User: The target, a PIN domain-containing protein from Bacillota, has this sequence: MQNMAVLIDTNVLLNYITNREDVYLEPSVKIIEMCAKGELQGYMAFHSLSTIWYVLRKKSGRERRENLRDICKIFRVVAASQVEIMDAIEKDEFDDFEDCLQDKCAKEVGADYIITVNEKDFCHSEIPALNPTDFLERIYN
The starting design, a 75-residue minibinder, is: REYSRYEVAMLDYTIVEEEVETLTDPDDGSEYIRKSALLRFVDENGETRYVRRIRDKRIVDGEPDYTVRFIEEDQ

The two are predicted to dock like this:
């Protein structure tokens, strides 16, 4: 558990930021609080920042920046290298290109798990992908 | 005072109250759902303190709009 590295999928971050209704809301919040306290080494993909910015488009610019500032205090932001981006473009294994890029980010930092609300989107990843509920169950049992 | 999301994330809190209400927005008369939780924690001085987490769901332009705030409650 200590020193465990996780890459947090954009939708898990959005659950935390918005507190929107979702079956994974409470476990998403718990995992991100664990990252904040240093109980997990939390990573997020660079392009998740732009997605968060878009989702928060109805909020004031000040509010959007405060949310991003808080997230960046909690997580180390990771970008894929040019070589890895080209590899993602050439491969057609992922249904969602954004998820392919998140997988590249997870590999870059040696993440032990990808935390996602949709495990099947990462079925081609060599890194285990777990939903927030199953992840918490895994580490406490 | 109001706590930031980050400040609350750093707390070792317990939830000691939860409430769900349907409220009327005084500005436009619309109904919204408030789910609140009272968070209890011990501060750096060993004193018990409380923060209320307020989650509001409104419908804005036909779409759900969620907000969250964290407000300190005095004893």
């Amino acid at each position: 558990m200590q020193n465990m590295a996780v890459l947090i999928d954009t939708n898990v971050l959005l659950n935390y930021i918005t507190n929107r209704e979702d079956v994974y809301l409470e476990p998403s919040v718990k995992i991100i609080e664990m990252c904040a306290k240093g109980e997990l080494q939390g990573y997020m993909a660079f392009h998740s920042l732009s997605t968060i910015w878009y989702v928060l488009r109805k909020k004031s610019g000040r509010e959007r920046r405060e949310n991003l500032r808080d997230i960046c205090k909690i997580f180390r932001v990771v970008a894929a290298s040019q070589v890895e981006i080209m590899d993602a473009i050439e491969k057609d294994e992922f249904d969602d290109f954004e998820d392919c890029l998140q997988d590249k980010c997870a590999k870059e930092v040696g993440a032990d798990y990808i935390i996602t609300v949709n495990e099947k989107d990462f079925c081609h990843s060599e890194i285990p992908a777990l939903n927030p509920t199953d992840f918490l169950e895994r580490i406490y049992n | 005072r109001e706590y930031s999301r980050y400040e609350v994330a750093m707390l070792d809190y317990t939830i000691v109250e939860e409430e769900v209400e349907t409220l009327t927005d005084p500005d436009d008369g619309s109904e919204y759902i408030r789910k609140s939780a009272l968070l209890r924690f011990v501060d750096e001085n060993g004193e018990t303190r409380y923060v209320r987490r307020i989650r509001d769901k409104r419908i804005v332009d036909g779409e759900p709009d969620y907000t969250v705030r964290f407000i300190e409650e005095d004893q």
Where do they meet?

Reply: The binder's first helix and the following loop lie against target Y16, I17, E33, A36, K37, D70, K73 and I74. Its strands meet the target's N19–E21 loop, plus L25, E26 and K59. All structures and outcomes here are computed predictions, not measurements.

User: What does A9F+M10H+K35I do?

Reply: In the binder's helix, A9 rests on target E33 and M10 on target A36, while K35 in strand 2 forms a salt bridge with target E21. The variant ranks far worse and has no reliable docked structure. Phenylalanine may crowd the helix interface, but the edits cannot be judged separately.

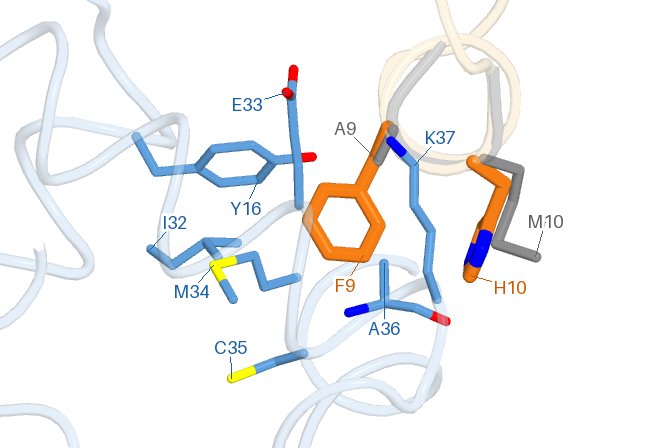
A9F+M10H is overlaid on the earlier pose near target E33, A36 and K37, with old side chains gray, new ones orange and target residues blue. Only one of the repeated predictions is pictured each time, with dashes for its possible hydrogen bonds; the discussion ignores those that don't recur across predictions.

User: What about T48I?

Reply: Binder T48, in strand 3, makes no lasting contact with the target. Predicted binding is essentially unchanged, probably because isoleucine makes none either. The starting design stays.

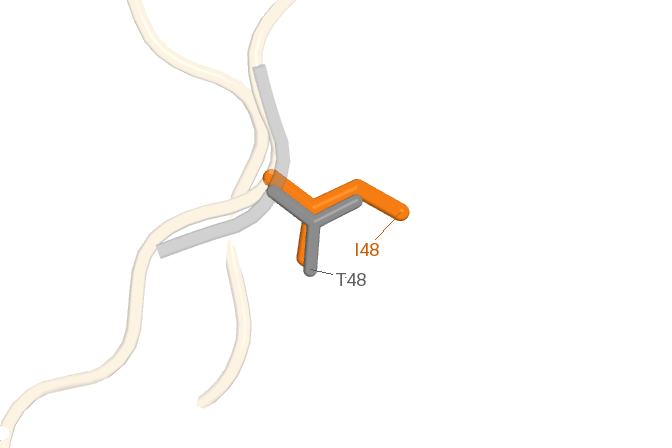
T48I is shown with no target residue near enough to draw.

User: And Y66Q?

Reply: Binder Y66, in strand 4, lies against target R20 and E21, and its backbone hydrogen-bonds to target K59. The edit is predicted to diminish binding. Glutamine only grazes the target, suggesting that this loop favors a broad ring to rest against.

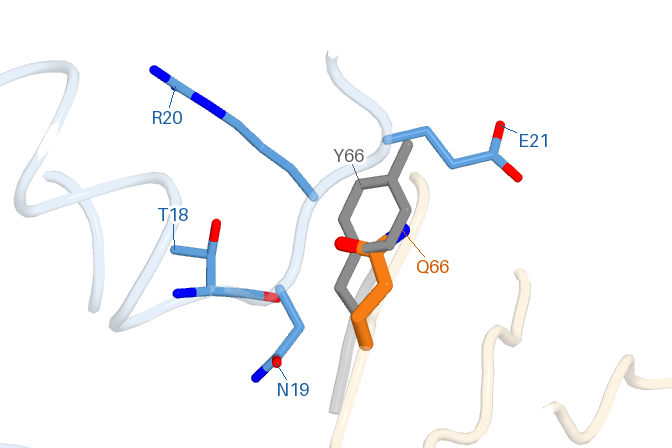
Y66Q appears beside target T18, N19, R20 and E21.

User: How does M10R+L11I+V68L fare?

Reply: Binder M10 touches target A36, the backbone of loop residue L11 bonds to target K37, and V68 in strand 4 touches target N19. This is a better predicted binder and becomes the best design so far. R10 adds a hydrogen bond to the target's A36 backbone, I11 only brushes K37, and L68 still meets N19. The new bond may help, though some strand contacts are lost and no edit is isolated.

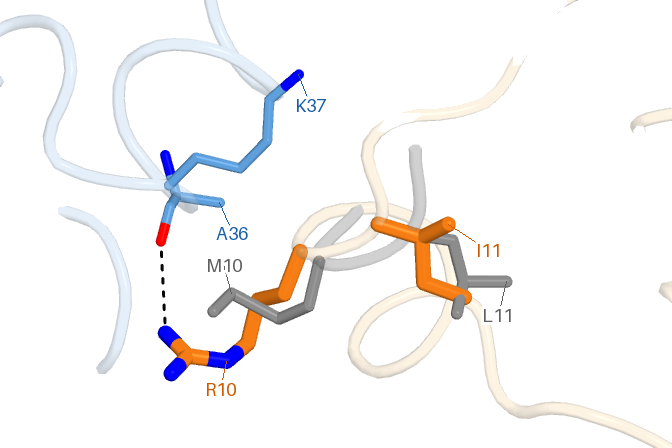
M10R+L11I is shown with target A36 and K37.

User: What happens with Y66D on that design?

Reply: Binder Y66 now covers target N19, R20 and E21. The variant is predicted to bind far worse. Aspartate hardly reaches the target, and binder L68 loses N19. As with glutamine, losing the ring probably hurts, and negative charge near target E21 may add to the cost.

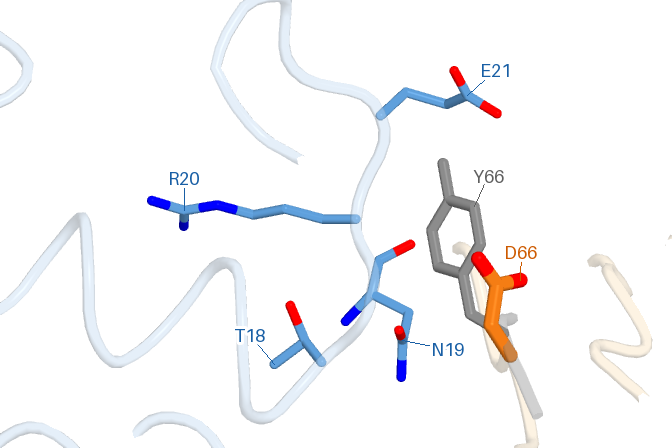
Y66D appears beside target T18 through E21.

User: And Y6V+A9D+L68D?

Reply: Binder Y6, in the helix, rests on target D70, K73 and I74. A9 lightly touches target Y16, E33, A36 and K37, and L68 meets target N19. The combination ranks far worse, with no dependable pose. Removing a ring while replacing two nonpolar side chains with acids plausibly spoils the fit.

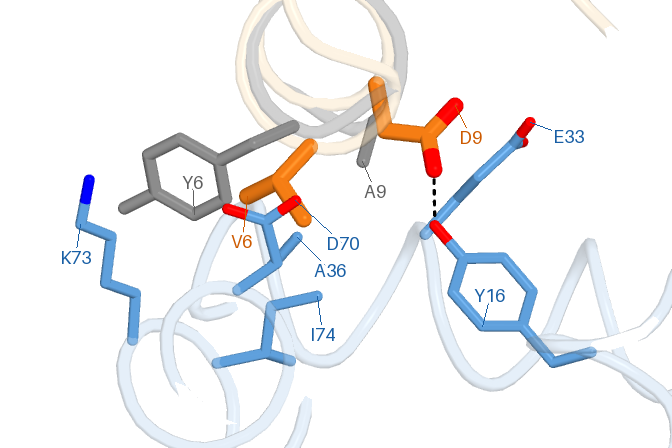
Y6V+A9D is shown among target Y16, E33, A36, D70, K73 and I74.

User: What about R5M+A9L+D65E?

Reply: The binder's helical R5 lies against target Y16 and I17 and bonds to their backbones. A9 has the same light contacts, and D65 in strand 4 grazes target K59. This is a much poorer predicted binder, whose placement is uncertain. Bulk at position 9 is one possible cause among the three edits.

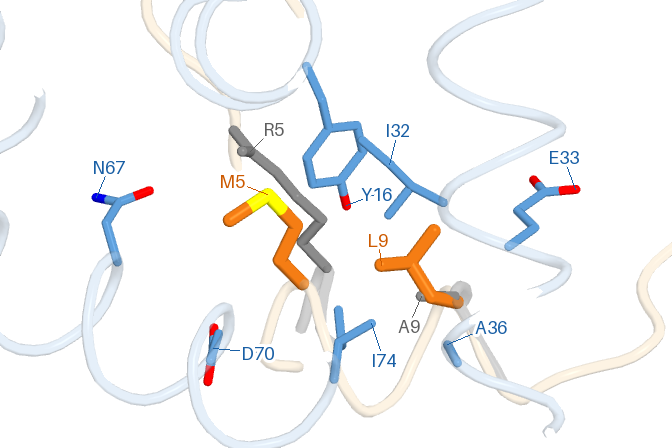
R5M+A9L is shown near target Y16, E33, A36 and N67.

User: What does A9V do alone?

Reply: Binder A9 only skims target Y16, E33, A36 and K37. The variant ranks worse. Valine presses against target Y16, E33, A36 and I74, so the added contact may amount to crowding in a space suited to alanine.

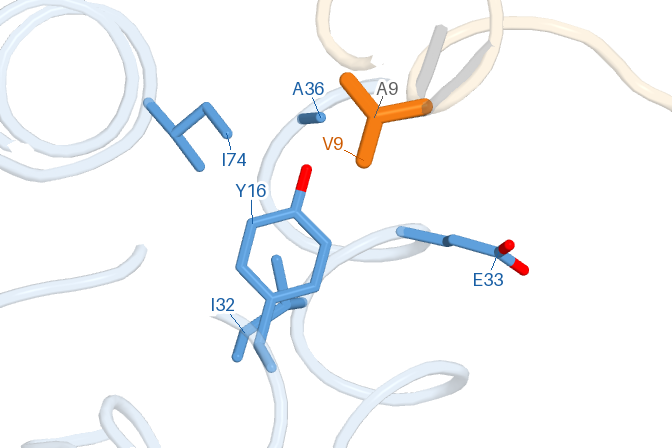
A9V sits among target Y16, I32, E33, A36 and I74.

User: And Y6H?

Reply: Binder Y6 spans target D70, K73 and I74. The edit is predicted to diminish binding. Histidine loses I74 and scarcely touches the other two, although binder R53 gains a salt bridge to target E26. The smaller, more polar ring probably covers this patch less well.

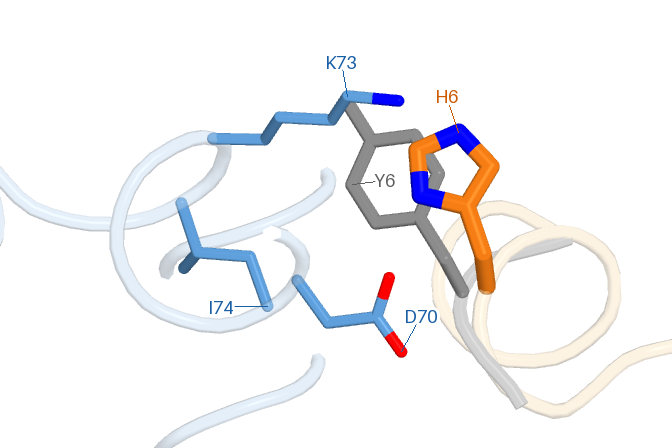
Y6H faces target D70, K73 and I74.

User: How about A9E?

Reply: Binder A9 sits lightly against the patch around target E33 and A36. This variant ranks far worse. Glutamate hydrogen-bonds to target Y16 and touches A36 and I74, but binder Y6 loses I74 and binder R10 loses its bond to A36. A larger, acidic side chain beside target E33 likely disturbs the helix's seating.

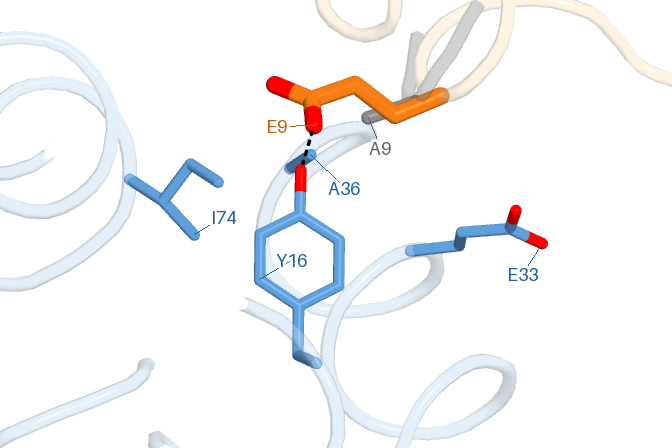
A9E is shown with target Y16, E33, A36 and I74.

User: And K57T?

Reply: Binder K57, in strand 3, lies along target E21 and forms a salt bridge with it. The edit is predicted to diminish binding greatly. Threonine makes no stable contact, suggesting that lysine's reach and charge matter, even though binder K35 now pairs with E21.

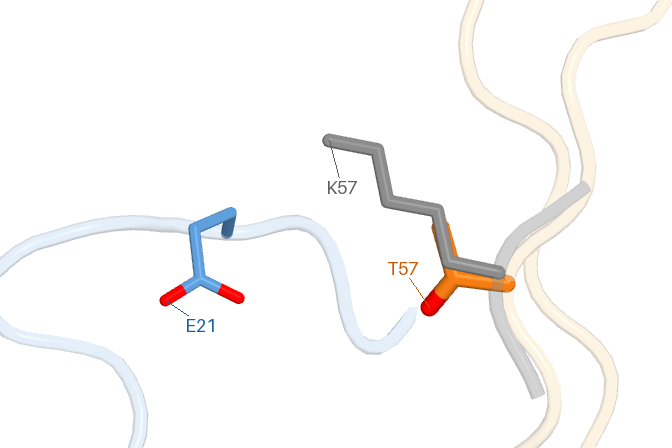
K57T is shown with target E21.

User: What does R5Q do?

Reply: Binder R5 touches target Y16 and I17 and bonds to both backbones. The edit is predicted to boost binding and joins the best design so far. Glutamine keeps the Y16 interactions and releases I17, while binder A9 settles onto target E33. A shorter, neutral hydrogen-bond donor may let the helix sit better.

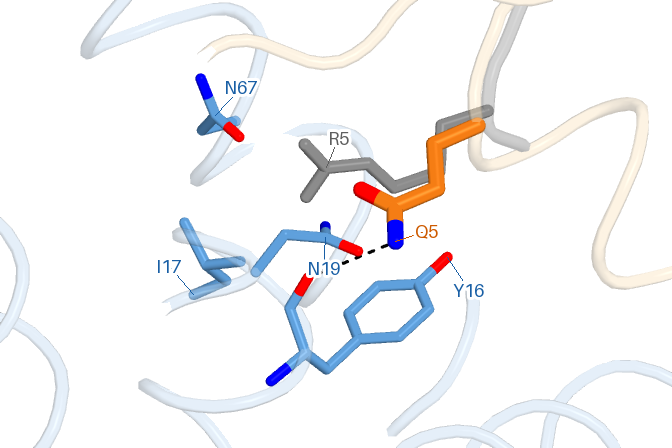
R5Q appears near target Y16, I17, N19 and N67.

User: What about D12A+R55K+L68Y?

Reply: Binder loop residue D12 pairs with target K37, close to the like charge of target E39. R55 in strand 3 bonds to target N19 and pairs with E26, and binder L68 also touches N19. The variant is predicted to bind far worse. K55 and Y68 both contact N19, and Y68 bonds to the target's I17 backbone. Both salt bridges vanish, however, which may explain the drop.

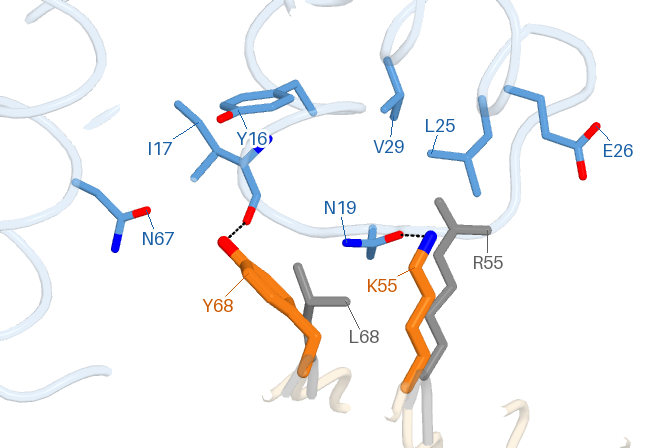
R55K+L68Y is shown near target I17, N19, L25 and E26.

User: And A9R?

Reply: Binder A9 now rests on target E33. The variant is a much poorer predicted binder. Arginine forms a salt bridge with E33, bonds to target N19 and touches Y16 and V29. These contacts don't explain the result, but a lack of room would fit the other substitutions here.

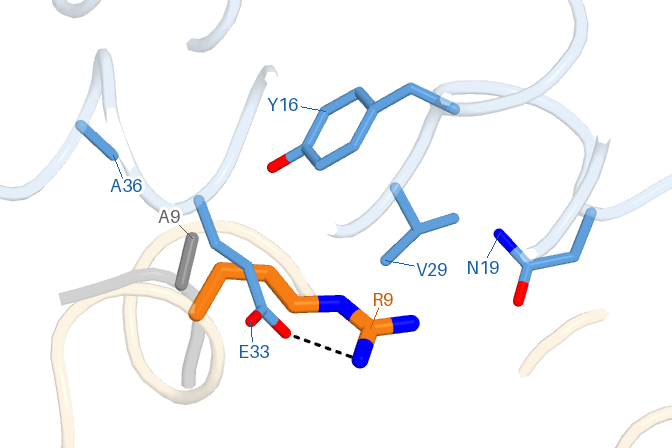
A9R sits among target Y16, N19, V29, E33 and A36.

User: How does R10Y fare?

Reply: Binder R10 leans on target A36. The variant ranks about level and is not kept. Tyrosine touches A36 too, while binder Y6 shifts from target K73 and I74 toward Y16 and N67. Position 10 seems to tolerate different large side chains.

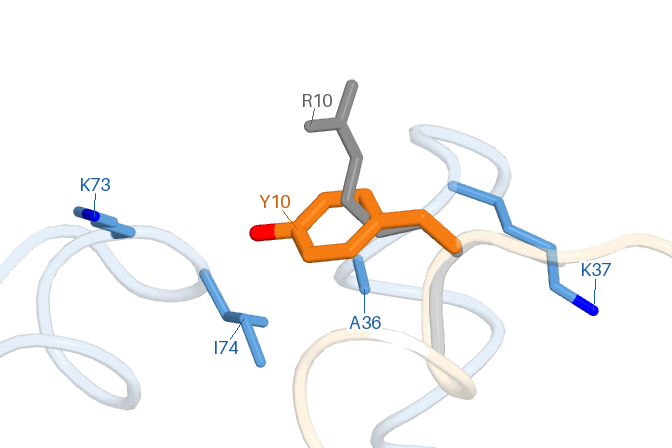
R10Y appears with target A36, K37, K73 and I74.

User: And L68V?

Reply: Binder L68 touches target N19, and this edit restores the starting residue. The variant is predicted to bind better and becomes the best design so far. Valine keeps that contact, binder Q5 gains bonds to target Y16 and N19, and binder K35 pairs with target E21. The smaller side chain may let its neighbors settle.

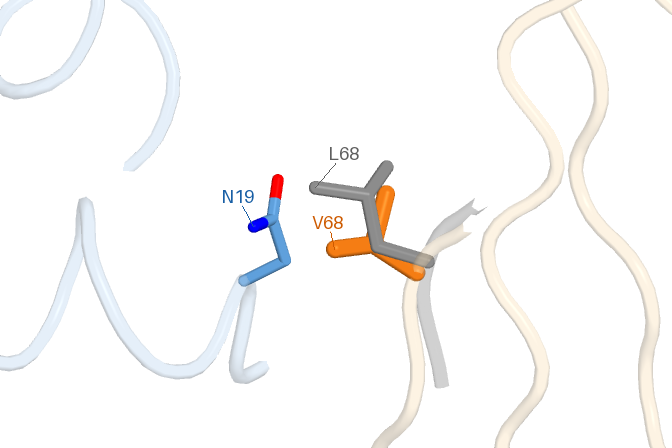
L68V is shown beside target N19.

User: What about Q5M+R55P+E63F?

Reply: Binder Q5 bonds to target Y16 and N19, R55 engages target N19, L25 and E26, and E63 in strand 4 grazes target K58. The variant ranks far worse. Its pose shifts, with M5 against target Y16, I17, N67 and D70, P55 scarcely reaching N19, and F63 making no steady contact. Binder K35 also loses its salt bridge. Proline may distort the strand, though its share is not isolated.

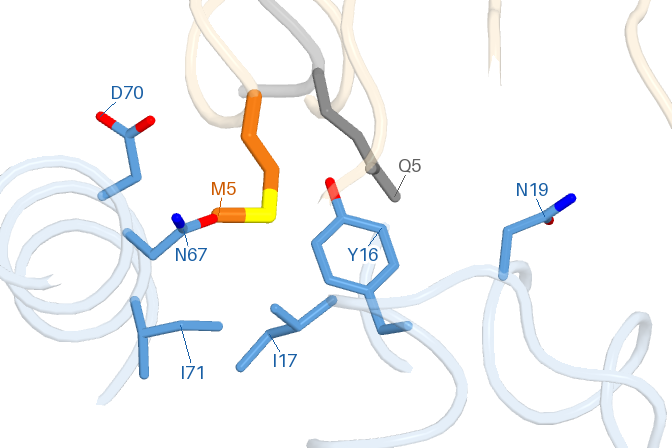
Q5M appears among target Y16, I17, N19, N67 and D70.

User: What does A9D do alone?

Reply: Binder A9 lies against target E33. The variant is predicted to bind far worse. Its position on the target is too uncertain to assign new contacts. Aspartate is larger than alanine, like every other replacement tried here, so crowding is a likely cause, and repulsion from target E33 may add to it.

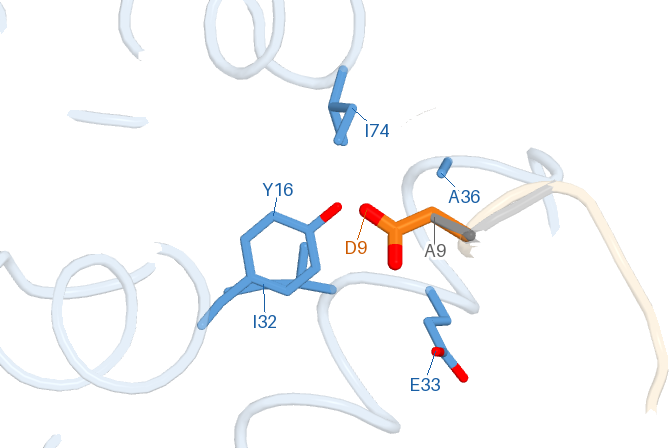
A9D is overlaid on the earlier design's pose among target Y16, I32, E33, A36 and I74.

User: Which design is best overall, and what does this target want?

Reply: The best carries R5Q+M10R+L11I, ranks far better than the start and has a confidently predicted interface: REYSQYEVARIDYTIVEEEVETLTDPDDGSEYIRKSALLRFVDENGETRYVRRIRDKRIVDGEPDYTVRFIEEDQ

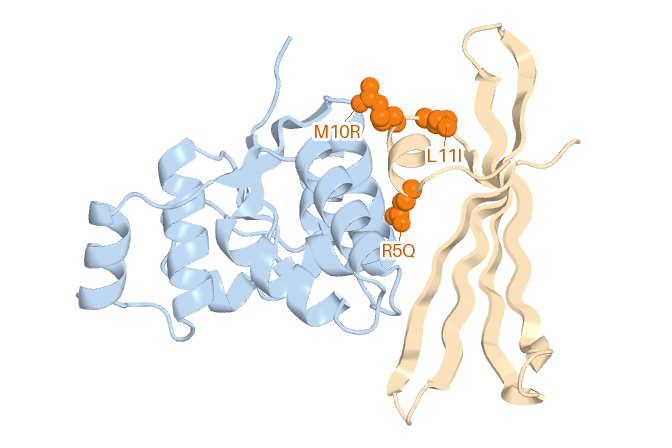
The whole complex shows the target in pale blue and the binder in pale orange, with side chains changed by R5Q+M10R+L11I as orange spheres.

On the binder's helix, the predictions favor glutamine at position 5 to hydrogen-bond with target Y16 and N19, tyrosine at 6 over target D70, K73 and I74, and a small alanine at 9. Position 10 accepts arginine or tyrosine against target A36. Nearby, binder D12 pairs with target K37 and Y13 bonds to target E33, though neither is tested alone.

On the strands, they favor long, positive side chains, most clearly K57 at target E21, alongside K35 at the same residue and R55 at target E26. They also favor an aromatic Y66 on the target loop and a compact V68 beside target N19.

They disfavor enlarging binder position 9, shrinking or removing the rings at 6 and 66, and losing the lysine at 57. Extra contacts alone do not make a better predicted binder.